# A Minibinder for a Lipocalin-like Protein

The target is a lipocalin-like domain-containing protein from an unclassified Bdellovibrio.

Target sequence: MTKLVLTAFLLITGSVPAFASPITADNIVGRYNVEASYMFQKAYLKFRVLNNQEFEIQRYYKDGHSDPTCQGTFVVTNSFYYDHTGTLSSGGRYFKGVFTCPDDRSKKIDFNIDYKGTQVEELPRGVNVTATTSMVPGAKLKAYVIKLP

Starting binder sequence: SFFSFFFSFDFDNLEEVEEDFEELLKEHPETYKKFKEESSGPLEAAKKFIENFFRNPLGKSAISSSNLEKLAELFVKFLEKKQQ

Folding the sequences together gives this model.
């Protein structure tokens, strides 16, 4: 009695999930670590989105100490972007925030994170994004954003 | 300034700054050439080149001498690596 063993190798072409969840003010709630950089300068940030309107941001240092926590509000706005295939798509793209810090509550600091086509399911693995601030026109900051468990 | 509020000069090795050096040199080749011609050696040229980008409109340098020296040493290593 001869048994034919057929070994089928399924070529893995990179399965793209059928479900796509663009960022929204609701689904971006959570805790994040952010490493931002610009021109030989780095910032290490703890970023906690408390609800669909409010966030906290805190600078921390390599030696483990942290600055006082700053508080802010945000919106997530829709826009167009080119996805990973080069196709024009739309969805939640920008996280636009304004915050103040305890040392000077009169000084408002704005920023705009461009998530492009990032889906919320990618955030726990870490994403590379860019950010801008009106305080330094023309500067494009690089940021690595990772959602914590 | 905005950068001093959340950012610090934080680099330990060439890999952390290599992309910034590439971009600066690509965008400002004539500026580097000028400082290379004005300088007695590669470290002096690197210091002048890097410091040029941290002068505020009032002429004050926004980079400490120790950070400038460290970046300049890394820039010289970057140029040496680029020639390989």

Every structure and every verdict on binding here comes from computation, not from experiment.

## Design 1: F5Y + L71W

The starting binder serves as the first parent sequence. Its F5, in helix 1, lies against target C101 and I109 and hydrogen-bonds through its backbone to target R59. Binder L71, in helix 5, touches target F40.

By the model, this design is far less likely to bind. No reliable binding arrangement emerges. The added hydroxyl or the bulky indole may fit poorly, but their effects cannot be separated.

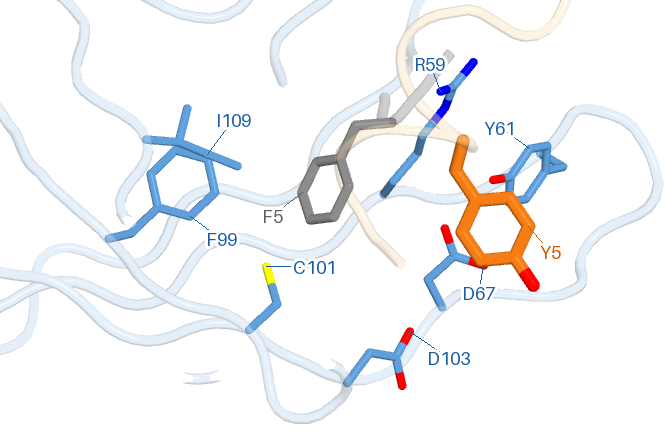
F5Y near target R59, C101 and I109, with the old side chain gray, the new one orange and target residues blue. Throughout, dashed lines are the polar contacts of just the one model drawn; some don't hold up in repeat predictions, and the text doesn't count them.

## Design 2: F6Y + F7Y

Binder F6, in helix 1, contacts target L45, R59 and F99. In the following loop, binder F7 nestles among target A36, S37, Q41, K42, A43 and L141.

The predicted likelihood of binding hardly changes, and the parent sequence stays. The binder shifts: both tyrosines form backbone hydrogen bonds to target Q41, while binder F2 moves onto target L45, I57 and F99. The hydroxyls may suit the original sites poorly, with F2 compensating by taking over part of F6's place.

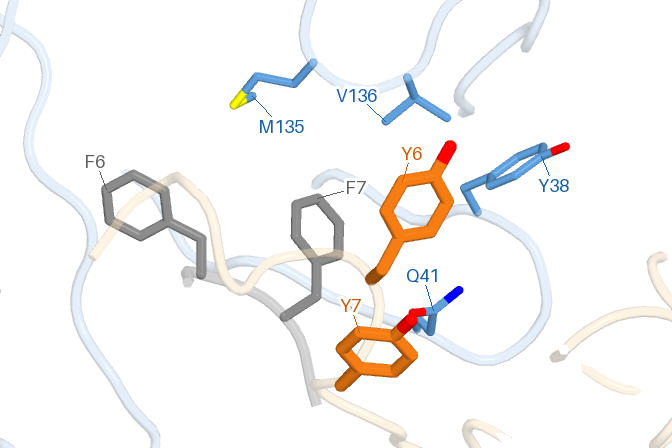
F6Y + F7Y near target Y38, Q41 and V136, with the old binder laid onto the new pose.

## Design 3: F3M + F7E

Binder F3, in helix 1, rests on target Y38 and V136, while binder F7 occupies the pocket lined by target A36, A43 and L141.

The model makes binding far less likely and finds no dependable placement. Burying a carboxylate among nonpolar side chains is a plausible cause, although losing the F3 ring may contribute.

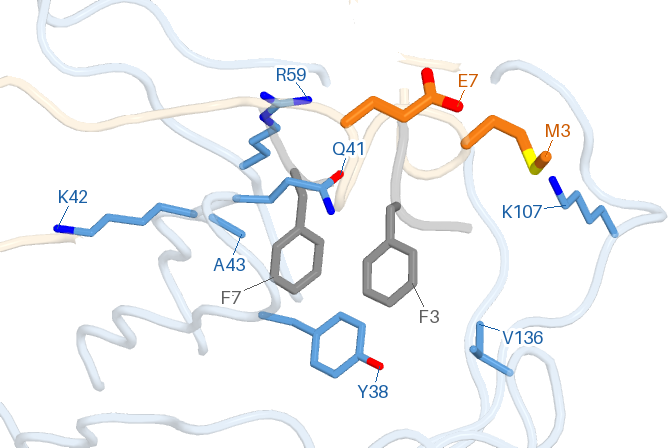
F3M + F7E laid onto the earlier pose, near target Y38, Q41, A43 and V136.

## Design 4: F5A + F9M

Alanine replaces the binder ring that meets target C101 and I109. Methionine replaces binder F9, a loop residue lying against target F40 and Q41.

This pair is far less likely to bind, by the model, and its position on the target is uncertain. Removing both rings may leave too little well-fitting surface, though neither replacement is tested alone.

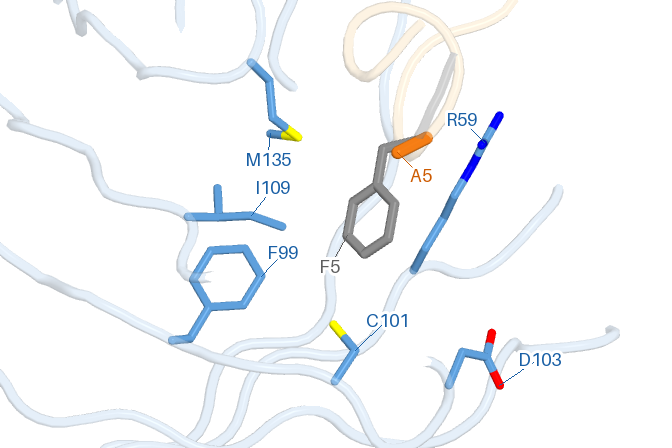
F5A beside target R59, C101 and I109.

## Design 5: F6L + F11Y

Binder F6 sits against target L45, R59 and F99, whereas the binder's loop residue F11 only grazes target F40.

Predicted binding becomes far less likely, with no convincing complex. The more extensive contacts of F6 make it the likelier source of the loss, since leucine is hydrophobic but lacks a broad, flat face. An effect of F11Y remains possible.

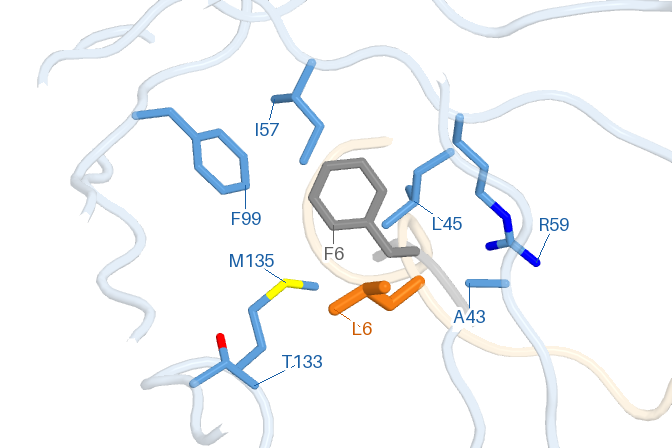
F6L among target L45, I57, R59 and F99.

## Design 6: E16Q

Binder E16, in helix 2, forms a salt bridge with target K42. Glutamine keeps its size and removes its charge.

The design is far more likely to bind, by the model, and becomes the parent sequence. Q16 merely brushes target S37. Binder D10 gains a backbone-to-backbone hydrogen bond with target F40, while binder F2 leaves target T133, V136 and L141. These contacts do not clearly explain the gain. Perhaps the salt bridge fails to repay the cost of stripping water from the glutamate.

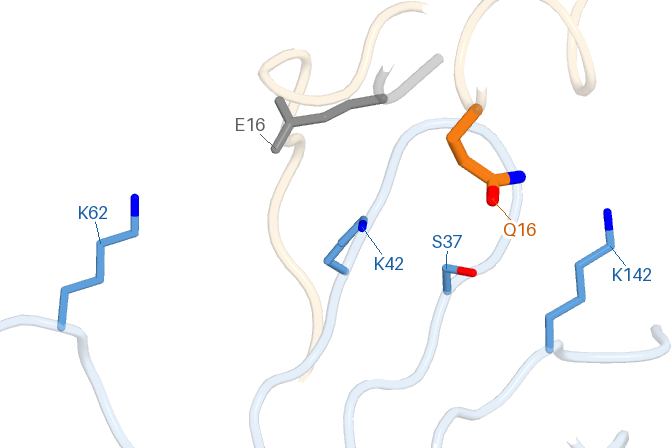
E16Q near target S37, K42 and K142.

## Design 7: F7H + F9V

Both replacements fall in the binder loop, where F7 fills the pocket by target A36, A43 and L141, and F9 leans on target F40 and Q41.

Compared with the parent sequence, the modelled design is far less likely to bind, and it has no well-defined placement. Histidine may be too polar for the pocket, valine too short for its site, or both.

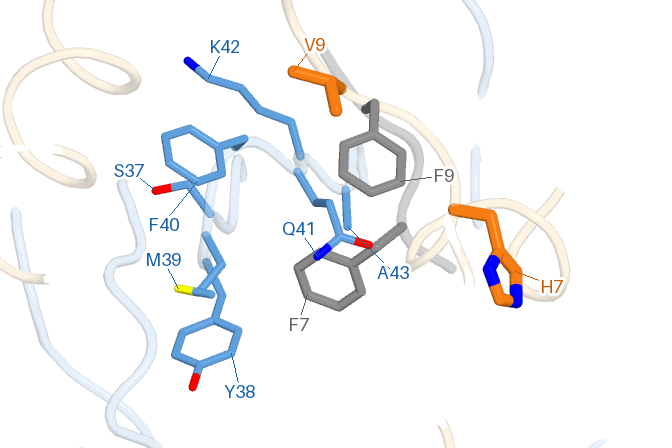
F7H + F9V laid onto the earlier pose, near target F40, Q41 and A43.

## Design 8: D10N + L71Y

The binder's loop residue D10 pairs its backbone with target F40, touches target K42 and hydrogen-bonds to target Y44. Binder L71 also meets target F40.

By the model, binding is far less likely, and no trustworthy complex forms. Losing a negative charge beside a lysine could be responsible, as could crowding target F40 with a tyrosine.

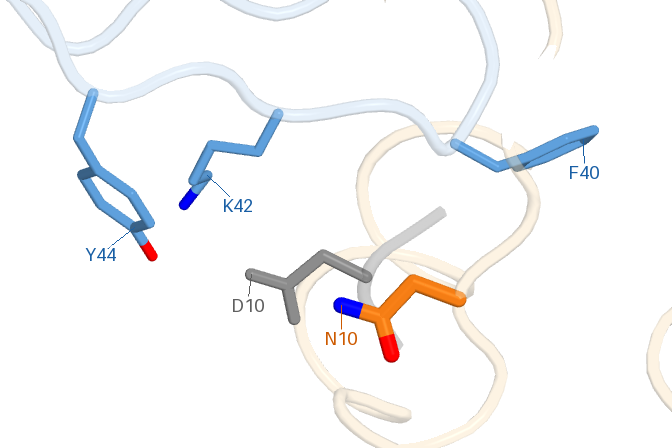
D10N beside target F40, K42 and Y44.

## Design 9: F5R

In the parent sequence, the only steady contact of binder F5 is a backbone hydrogen bond to target R59.

With arginine, the design is about as likely to bind, by the model, and is not carried forward. R5 keeps that bond, forms salt bridges with target D67 and D103, and hydrogen-bonds to the backbone of target P68. The charge suits this acidic patch, but binder D10 loses its backbone bond to target F40, which may offset the benefit.

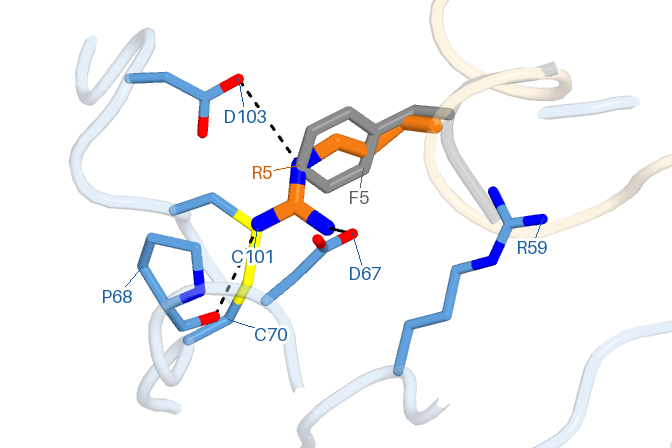
F5R near target R59, D67, P68 and D103.

## Design 10: F3S

Binder F3 spreads its ring over target Y38, Q41 and V136. Serine is small and polar.

The model judges the design less likely to bind. S3 makes only glancing contact with target M135, and binder F2 loses its hold on that methionine. This surface probably needs a large side chain to cover it and steady helix 1.

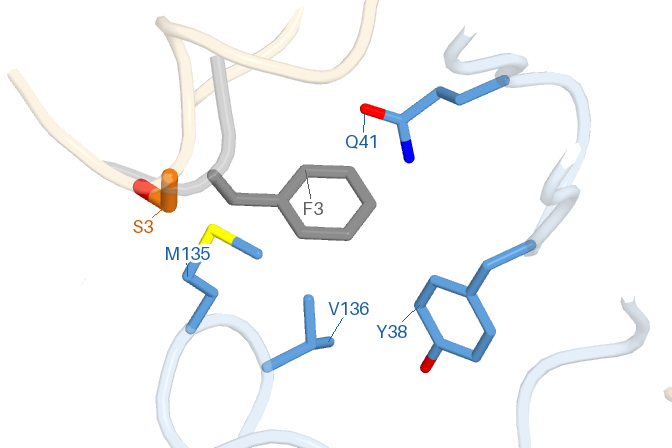
F3S near target Y38, Q41, M135 and V136.

## Design 11: F9L + F54L

Leucine replaces two binder rings: F9, against target F40 and Q41, and F54, in helix 4, against target M39 and F40.

The result is far less likely to bind, by the model, which cannot place it reliably. Both positions remain hydrophobic, suggesting that shape or aromatic character matters in at least one.

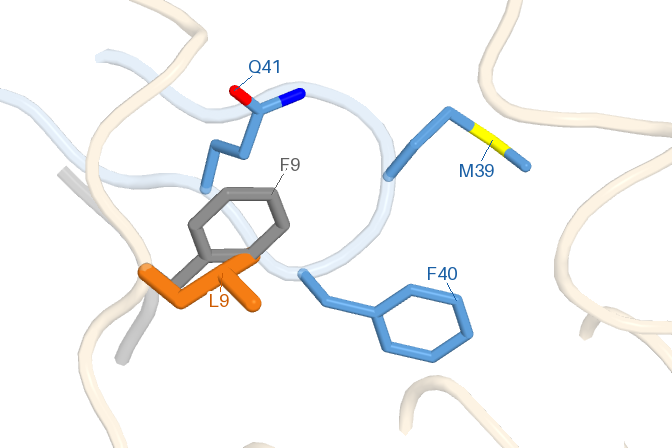
F9L beside target M39, F40 and Q41.

## Design 12: D10S

Serine replaces the binder aspartate that touches target K42 and hydrogen-bonds to target Y44 and the backbone of target F40.

This single replacement makes predicted binding far less likely. S10 retains the backbone bond and the K42 contact but loses the bond to Y44. The carboxylate's reach or charge therefore seems important, consistent with the result for D10N + L71Y.

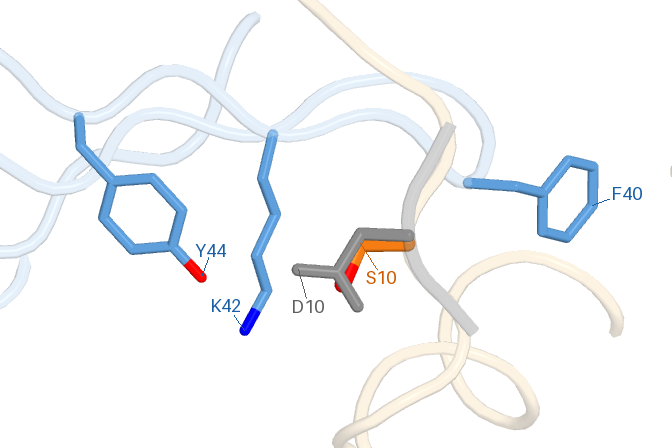
D10S beside target F40, K42 and Y44.

## Design 13: Q16E + K34E

Binder Q16, which just brushes target S37, reverts to glutamate. Binder K34, in helix 3, has no persistent target contact.

By the model, the pair is far less likely to bind. The salt bridge to target K42 returns, and E34 stays clear of the target. K34E may contribute, but the result mirrors design 6 and suggests that position 16 does better uncharged, even with a lysine within reach.

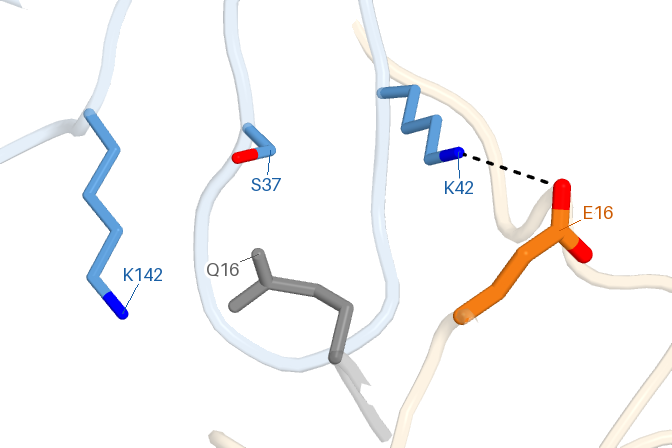
Q16E near target S37, K42 and K142.

## Design 14: F9L

Binder F9, lying on target F40 and Q41, now becomes leucine while binder F54 stays intact.

Binding is far less likely in the model, with no credible docked arrangement. F9L alone is thus enough to produce a loss like that of design 11. A flat ring probably fits against these target residues in a way that a branched side chain cannot.

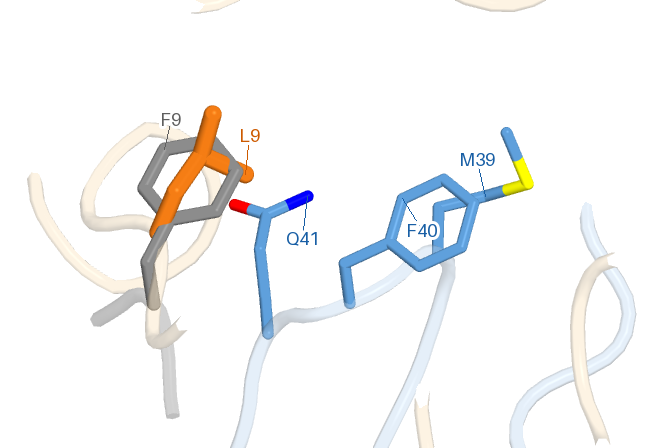
F9L next to target M39, F40 and Q41.

## Design 15: L24I + F53T

Binder L24, in helix 2, contacts target M39 and F40. Binder F53, in helix 4, contacts target M39.

The modelled chance of binding is about the same, so the parent sequence is retained. I24 keeps only the F40 contact, and T53 scarcely reaches M39. Some of the packing around target M39 appears to be dispensable.

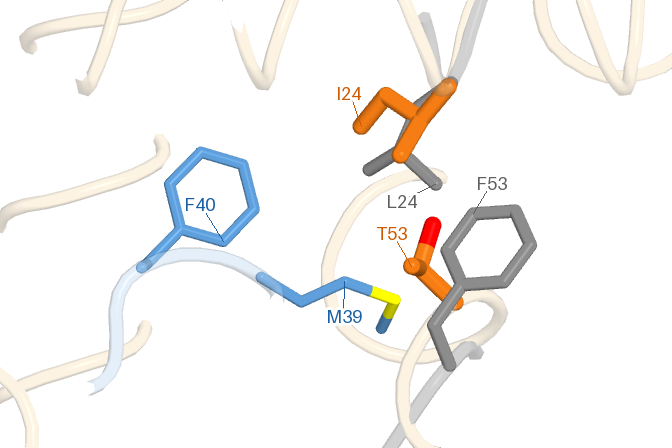
L24I + F53T beside target M39 and F40.

## Design 16: F2E + F21T

Binder F2, in helix 1, lies against target K107, I109 and M135, and binder F21, in helix 2, against target F40.

This design is less likely to bind, by the model. E2 makes no lasting contact, and T21 only skims F40. Binder D10 also loses its contacts with target F40 and K42, and binder D12 its salt bridge with target K62. New contacts, including binder F6 with target I57, apparently do not compensate. Either lost ring could be responsible.

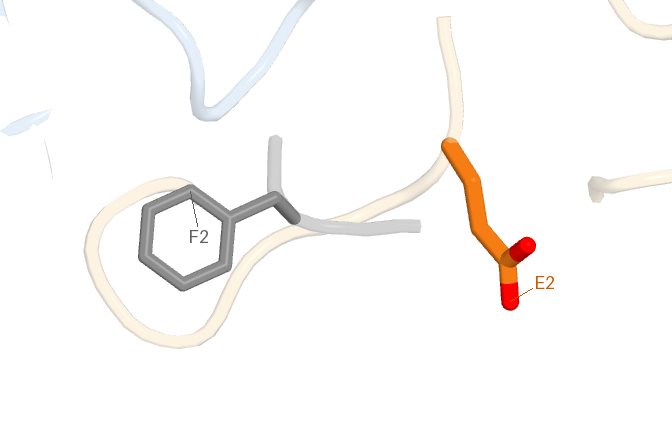
F2E, with the old binder laid onto the new pose and no target residue close enough to draw.

## Design 17: E51Q + P57Q

Binder E51 and P57 both lie in helix 4, and neither has a steady contact with the target.

The model finds this design more likely to bind, and both replacements enter the parent sequence. Q57 hydrogen-bonds to target Y38, while Q51 remains out of contact. Binder L58, F3 and D20 gain contacts with target V136, M135 and M39, respectively, although binder F54 leaves M39. Exchanging a rigid proline for a hydrogen-bonding amide may help helix 4 settle against the target, but E51Q could share the credit.

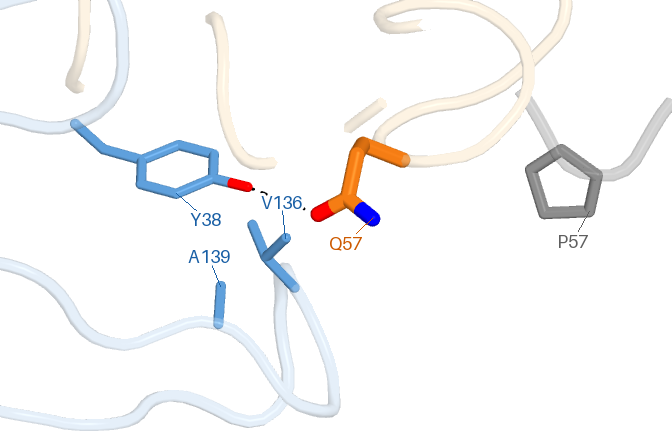
P57Q near target Y38, V136 and A139, with the old binder laid onto the new pose.

## Design 18: F5R + E27D

Binder F5 now rests against the acidic target D103, alongside its backbone bond to target R59. Binder E27, in helix 2, makes no regular target contact.

Together the replacements make binding more likely, by the model, and both are kept. R5 again forms salt bridges with target D67 and D103 and bonds to the backbone of target P68, while binder F2 gains contact with target C101. Unlike in design 9, binder D10 keeps its backbone bond, which may let the arginine's contacts pay off. A contribution from E27D cannot be excluded.

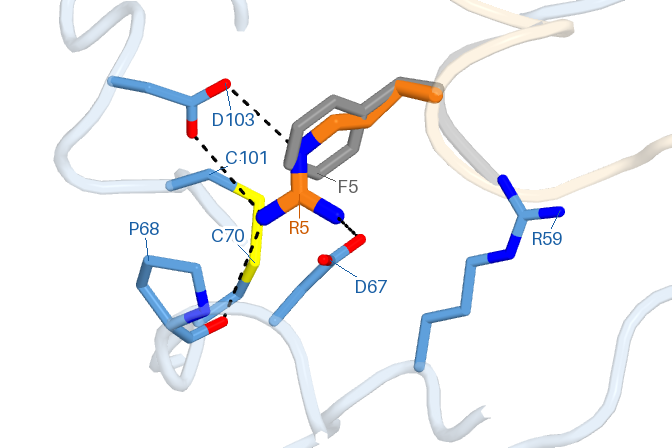
F5R among target R59, D67, P68 and D103.

## Design 19: F7N

Asparagine replaces binder F7, whose ring is enclosed by target A36, S37, Q41, K42, A43 and L141.

By the model, the design is far less likely to bind. N7 only grazes target Q41 and R59. Helix 1 also rearranges, with binder F3 leaving target Y38 and Q41 and binder F2 moving onto target L45, I57 and R59. A small polar amide probably cannot fill the pocket, and the ring seems to hold its neighbors in position too.

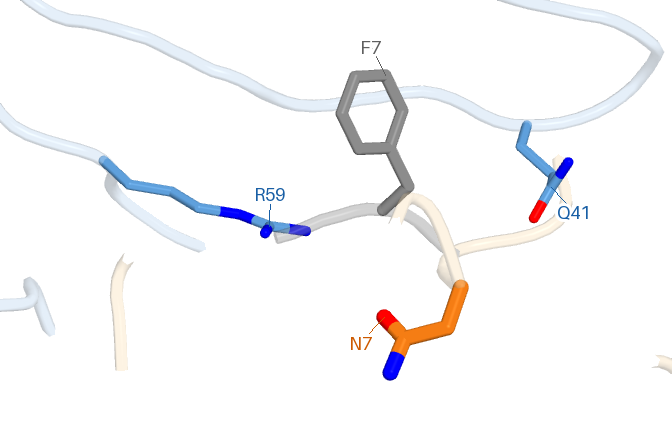
F7N near target Q41 and R59, with the old binder laid onto the new pose.

## The final design

Design 18 is the best overall. It carries F5R + E16Q + E27D + E51Q + P57Q and, by the model, is far more likely to bind than the starting binder, with a confidently predicted interface.

Final binder sequence: SFFSRFFSFDFDNLEQVEEDFEELLKDHPETYKKFKEESSGPLEAAKKFIQNFFRNQLGKSAISSSNLEKLAELFVKFLEKKQQ

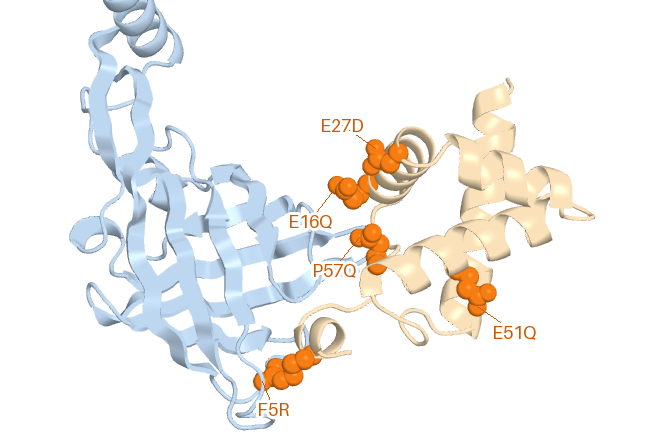
The final complex, with the target pale blue, the binder pale orange and side chains that differ from the start as orange spheres.

## What this target wants from a binder

The predictions favor an aromatic segment across the binder's first helix and loop. Single replacements give the clearest support to binder F7, in the pocket by target A36, A43 and L141, and binder F9, against target F40 and Q41. Binder F3, over target Y38 and V136, matters less sharply. The evidence for binder F2 and F6 comes only from paired replacements. Binder V17, F21, L24, F54 and L71 provide a hydrophobic surround for target F40.

Around this core, the predictions favor aspartate at binder position 10, beside target K42. Its bond to target Y44 is absent from the final complex, so its charge may be what counts. They also favor glutamine at position 16 and, less certainly, arginine at position 5 facing target D67 and D103, and glutamine at position 57 facing target Y38.

The predictions argue against small or polar side chains at binder positions 3 and 7, and against even leucine at position 9. They also disfavor removing the charge at position 10, or placing glutamate at position 16 for the sake of a salt bridge.